Fitting a helical minibinder to a phage DUF7253 protein

A tryptophan sits beside a proline in a short helical stretch of the target, a DUF7253 domain-containing protein from an unclassified Caudoviricetes phage. The rest of the site is largely strand, mixing nonpolar side chains with lysines and an arginine. A 92-residue minibinder is mutated against this surface, with each trial built on the best design so far, the current lead. All structures and changes in binding here are computed, not measured.

Target sequence: MSKFSGKLGFVTTVESEEGVYLEERKEVPAKGFLRRISNRYKNSDSVNTNLRLSNEVSVIATPWMNNHLMDLRYVVWKGSKWEVQSVSIDPPRVTINLGGLYAHV

Starting binder: SEDKRILRELLKNFIKDTADLLRSIKNDPKLSLEEKRELAHRMAATYTGAFLTLLLDIEKNDDDEEEKRIAKEFYEEHVRKVKEVLKEVDAQ

In silico complex, binder last:
């Protein structure tokens, strides 16, 4: 278990003109703990199953964060954006499971 | 350090979020004065309790004594800020 410092990336849709919609991104600082979670190797998982290392972060949750979790899309960590796979509310923290790199144009 | 700076920013944002909520209640034209006071005091208690839970979590789980001290300082600031805003609500 190691300390985590990074940012949470929230993405919303904002109407800039009548009928014109843009994505708006907001990144907020986040602090907590990081736990590397290995996917289990099951016998039903053939030798061709990719090993997947998942990172789980448990971050301090502010009231603003708790009210905007549906817009949480990525976590900025170690210079990269990581896709949010799932979010669990775990007061006073939020637990976030990370996937692969957040791929967007 | 950077970790301490981020912690202070997060806790300051917690206080700001609470104050913003209480002031939005204060300024809501759809609420009577009695409704404003009742709702603001209930939300103040709720968010003060949430901050206290966070302080206790940090004290239990964080081995950094300075981070524990920072959390306690900001909890005390949260309590003071909440009292300040509730006085504004009650003065209407």
């Amino acid at each position: 278990m190691s300390k985590f410092s990074g940012k949470l990336g929230f993405v919303t849709t904002v109407e800039s003109e009548e009928g014109v919609y843009l994505e708006e991104r907001k990144e907020v600082p986040a602090k907590g703990f990081l736990r590397r979670i290995s996917n289990r190797y099951k016998n039903s998982d053939s030798v061709n199953t990719n090993l997947r290392l998942s990172n789980e972060v448990s971050v301090i949750a502010t009231p603003w964060m708790n009210n905007h979790l549906m817009d949480l899309r990525y976590v900025v960590w170690k210079g990269s954006k990581w896709e949010v796979q799932s979010v669990s509310i775990d007061p006073p923290r939020v637990t976030i499971n990370l996937g692969g790199l957040y791929a967007h144009v | 350090s950077e970790d301490k700076r981020i912690l202070r920013e997060l806790l300051k944002n917690f206080i700001k979020d609470t104050a913003d909520l209480l002031r939005s209640i204060k300024n809501d034209p759809k609420l009577s004065l009695e409704e404003k006071r009742e709702l603001a005091h209930r939300m103040a208690a709720t968010y003060t309790g949430a901050f206290l839970t966070l302080l206790l979590d940090i004290e239990k789980n964080d081995d950094d004594e300075e981070e524990k001290r920072i959390a306690k300082e900001f909890y005390e600031e949260h309590v003071r800020k909440v009292k300040e805003v509730l006085k504004e609500v009650d003065a209407q």

The first trial tries D57→E in the binder's second helix, and predicted binding drops sharply. The longer acid keeps the salt bridge to target R93 but no longer rests against target P92. Binder D3 also loses its hydrogen bond to target S5, and binder D64 its salt bridge to target K3, so the extra carbon may shift the wider fit.

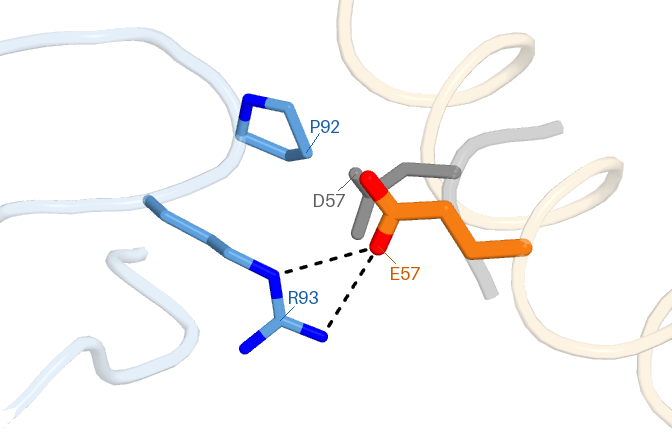
D57→E beside target P92 and R93, with the old side chain gray, the new one orange and target residues blue. The close-ups each come from a single predicted structure, whose polar contacts are dashed; the text follows the consensus of the predictions, so the two can differ.

If the binder takes on E9→L in its first helix, binding will likely be impaired. Leucine lies against target P29 just as glutamate does, while the binder's polar links to target S5 and K3 disappear. A greasier side chain seems to buy little here.

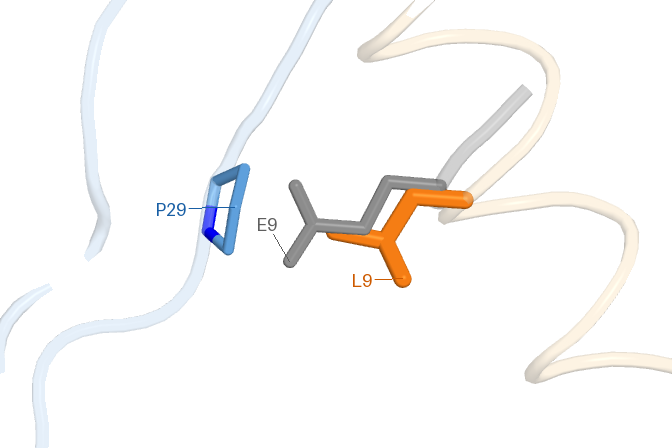
E9→L next to target P29.

The model suggests that D3→I, E9→Q and D62→N together leave affinity far lower. In the current lead, these positions hydrogen-bond to target S5, touch P29 and graze K3, respectively. The variant cannot be placed reliably, so its contacts are unknown. Removing three acids near a lysine-bearing surface may weaken attraction, but no single mutation can be blamed.

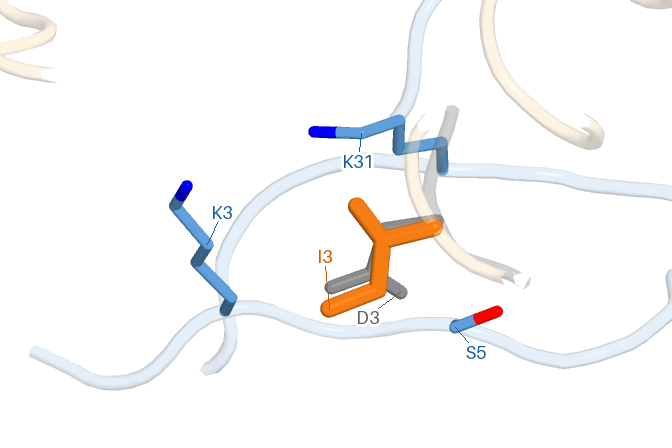
D3→I with target K3, S5 and K31.

Next come K12→E, D57→E and N61→Y, which together help predicted binding. Binder position 61, in the second helix, goes from brushing target F33 to laying a tyrosine against it. Binder E57 also reaches F33 while pairing with target R93, and position 12 has no lasting contact before or after.

Since D57→E fares badly alone, the meeting of aromatic rings is a tempting explanation, though this trial does not isolate it. All three mutations carry forward into the current lead.

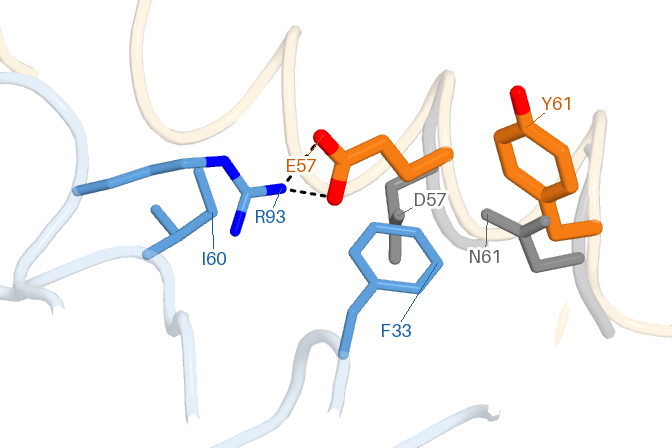
D57→E and N61→Y near target F33, I60 and R93, with the old binder laid onto the new pose.

E67→Q, in the third helix, appears highly detrimental to modelled binding. The glutamate forms a salt bridge with target K31, and the variant has no dependable placement. Glutamine is nearly the same size but neutral, which points to the charge as what matters.

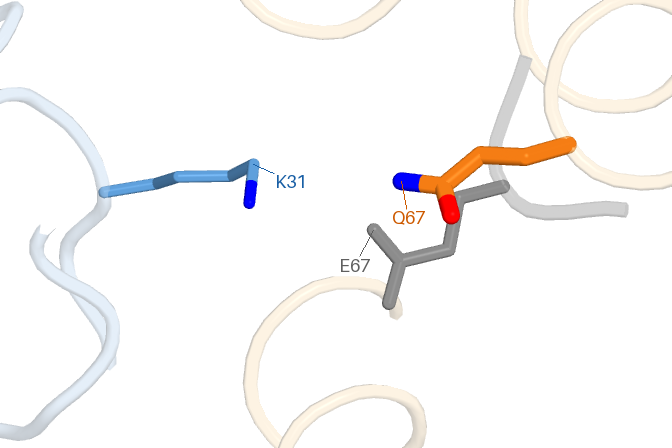
E67→Q near target K31, with the variant laid onto the earlier design's pose.

With L10→E in the first helix, binding falls steeply, per the model. Glutamate keeps leucine's contacts with target P29, A30 and K31, and even adds a hydrogen bond to the K31 backbone. Partly burying a charge probably costs more than that bond repays. Binder F14 also comes away from target P63.

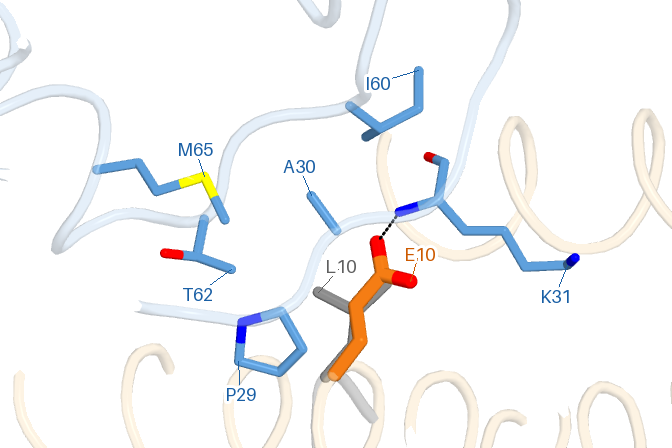
L10→E among target P29, A30, K31, I60, T62 and M65.

If the binder takes on K60→E, its engagement with the target will likely be preserved. Neither side chain at this second-helix position touches the target consistently, which may be why reversing the charge matters so little. The mutation is not kept.

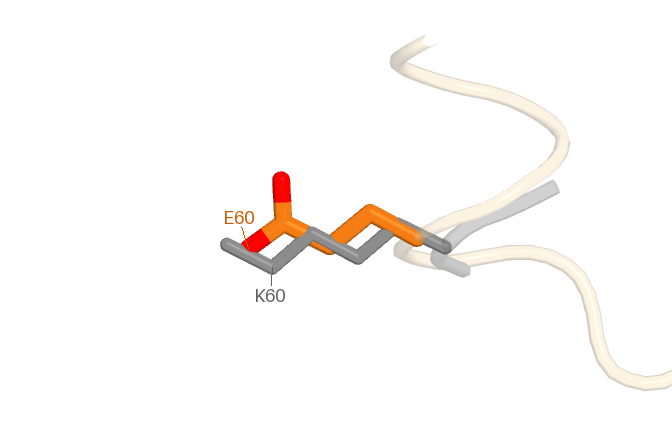
K60→E, with no target residue close enough to draw.

The model suggests that I6→V, Y47→H and A50→F leave affinity much lower than before. Binder position 6 trades target G6 and P29 for S5. Histidine at 47 still meets target P63 but lacks tyrosine's hydrogen bond to N66, and the bulky phenylalanine at 50 also meets P63. Binder F14 and T53 both lose target I60, suggesting that the combination unsettles the nonpolar packing.

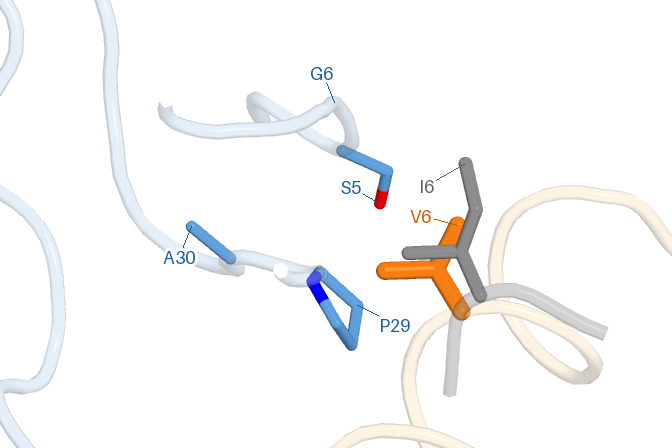
I6→V with target S5, G6, P29 and A30.

Consider L10→Y. It improves predicted binding. Tyrosine retains target P29, A30 and K31, extends to T62 and M65, and hydrogen-bonds to the backbone of target I60. It seems to suit this spot because its ring spans from strand to helix while its hydroxyl offers a polar bond without glutamate's charge. This variant becomes the current lead.

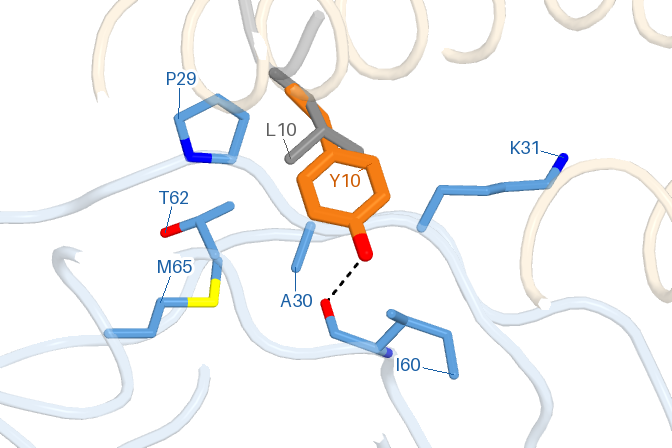
L10→Y among target P29, A30, K31, I60, T62 and M65.

E57→L appears inconsequential for computed binding. The salt bridge to target R93 goes, but leucine settles against target F33, I60 and R93 itself. Nonpolar contact plausibly makes up for the lost charge pair. The current lead keeps E57.

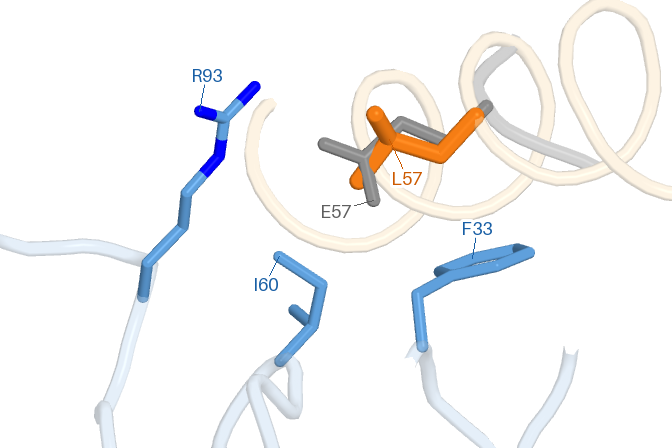
E57→L beside target F33, I60 and R93.

The next trial combines L21→K, E57→I and Y61→F, and predicted binding drops. Lysine at 21, in the first helix, gives up leucine's contact with target P63. Isoleucine at 57 exchanges the bridge to target R93 for contact with F33 and I60, while phenylalanine at 61 keeps target F33 but loses M1. Any of these losses could contribute.

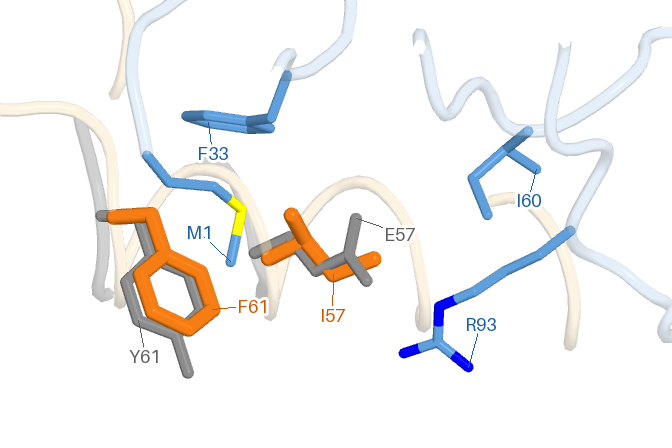
E57→I and Y61→F with target M1, F33, I60 and R93.

If the binder takes on Y47→I, T53→I and E67→W, binding will likely be severely impaired. Position 47 now only skims target P63 and has no bond to N66, and position 53 leaves target P92. Tryptophan at 67 finds no stable contact to replace the salt bridges with target K3 and K31. That loss echoes E67→Q, although the three effects cannot be separated.

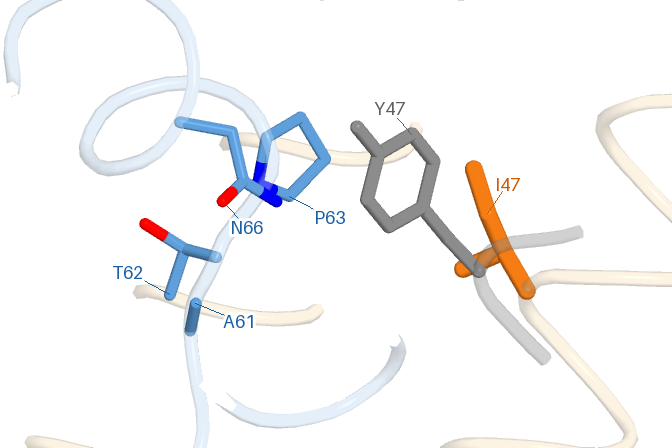
Y47→I near target A61, T62, P63 and N66.

The model suggests that L54→M, in the second helix, leaves affinity about where it was. Methionine sits against target I60 as leucine does, a reasonable exchange between nonpolar residues of similar size. The current lead is unchanged.

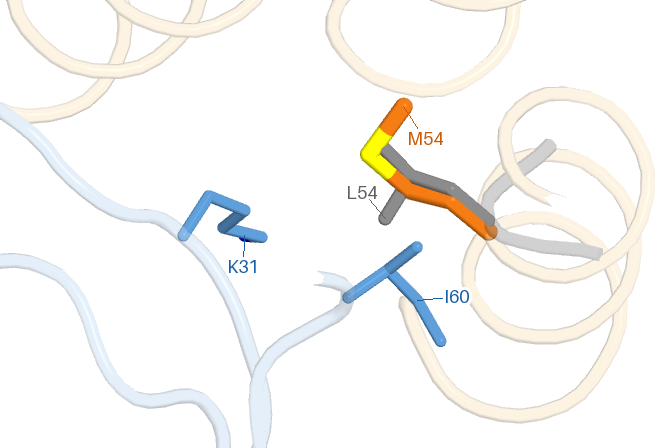
L54→M with target K31 and I60.

Now take L54→E. It makes little difference to predicted binding. Glutamate also touches target I60, presumably through the carbon part of its side chain. The contacts do not explain why charge is tolerated here and not at binder position 10. The current lead retains L54.

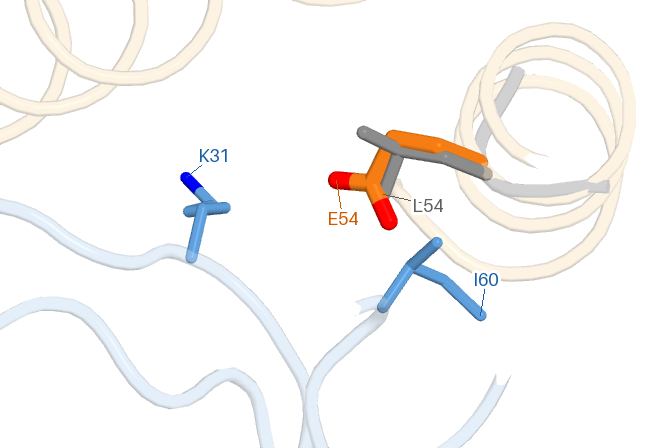
L54→E with target K31 and I60.

Together, I6→D, F14→V and E57→A appear strongly detrimental in the model. Binder F14 spreads across target I60, A61, T62 and P63, whereas valine reaches only T62. Alanine at 57 touches target F33 but cannot pair with R93, and binder position 6 stays marginal. The missing ring is a plausible cause, though it is not tested alone.

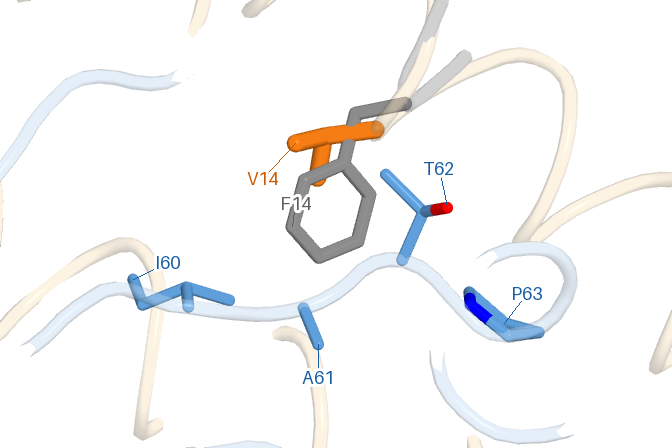
F14→V beside target I60, A61, T62 and P63.

With Y10→F, E57→K and D62→N, computed binding drops a long way. Phenylalanine keeps the ring contacts at position 10 but has no hydroxyl for the target's I60 backbone. Lysine at 57 brings positive charge close to target R93, and asparagine in the binder's loop gives up salt bridges to target K3 and K31. Each change removes a polar pairing, so the cost may be shared.

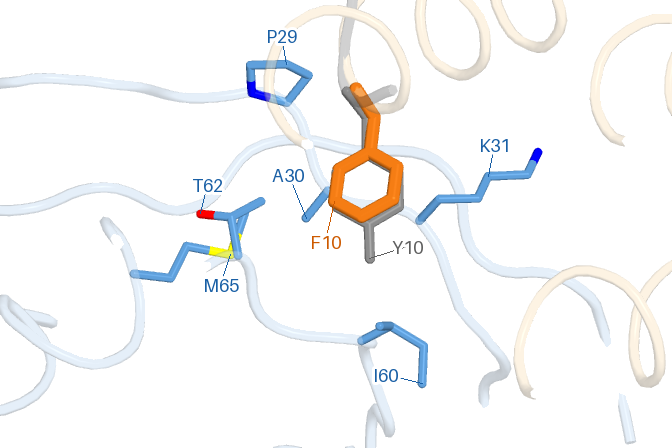
Y10→F among target P29, A30, K31, I60, T62 and M65.

If the binder takes on T53→Y, binding will likely stay much the same. The larger second-helix residue keeps target P92 and adds I60, while binder Y10 loses touch with target T62. Gain and loss may cancel, and the mutation is not carried forward.

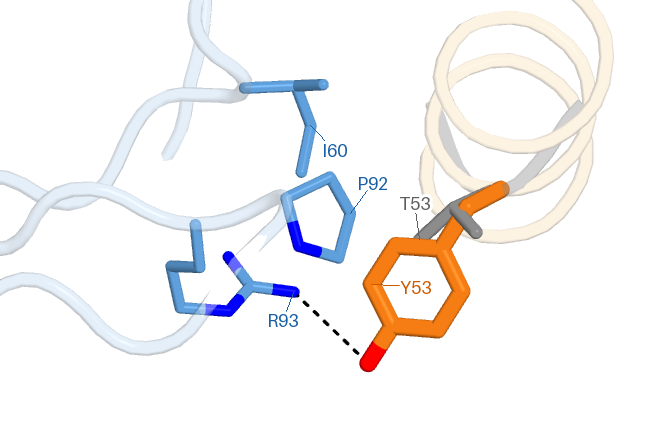
T53→Y near target I60, P92 and R93.

The best design overall carries L10→Y, K12→E, D57→E and N61→Y, and is predicted to bind far better than the start, with a confidently modelled interface.

Final binder: SEDKRILREYLENFIKDTADLLRSIKNDPKLSLEEKRELAHRMAATYTGAFLTLLLEIEKYDDDEEEKRIAKEFYEEHVRKVKEVLKEVDAQ

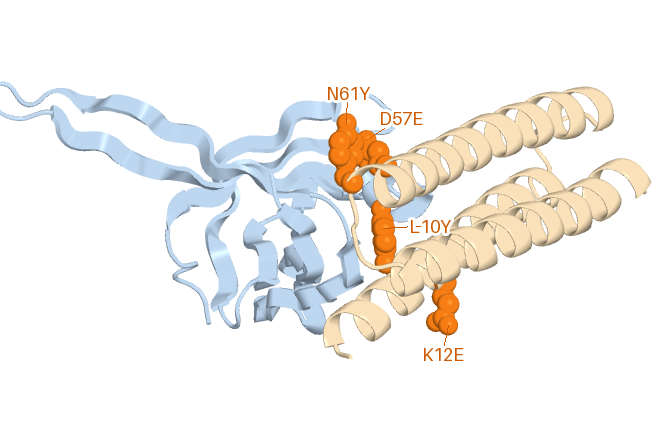
The final complex, with the target pale blue, the binder pale orange and side chains that differ from the start as orange spheres.

For this target, the predictions favor aromatic side chains on the nonpolar patches and acids facing the lysines. The clearest preference is tyrosine at binder position 10, covering target P29 to K31, T62 and M65 while bonding to the I60 backbone. They also favor keeping binder F14 across target I60 to P63, binder L21 and Y47 at target P63, and binder Y61 against target F33, though that evidence comes from combined mutations.

Near target K3 and K31, the predictions favor an acid at binder position 67 and probably at 62. Binder position 57 depends on its surroundings: aspartate is preferred to glutamate in the starting design, while glutamate and leucine serve about equally in the final one. Binder positions 53, 54 and 60 tolerate the single mutations tried. The changes to avoid, as modelled, are an acid at 10, leucine at 9 and loss of the charge at 67, and less certainly a small residue at 14 or a positive charge facing target R93.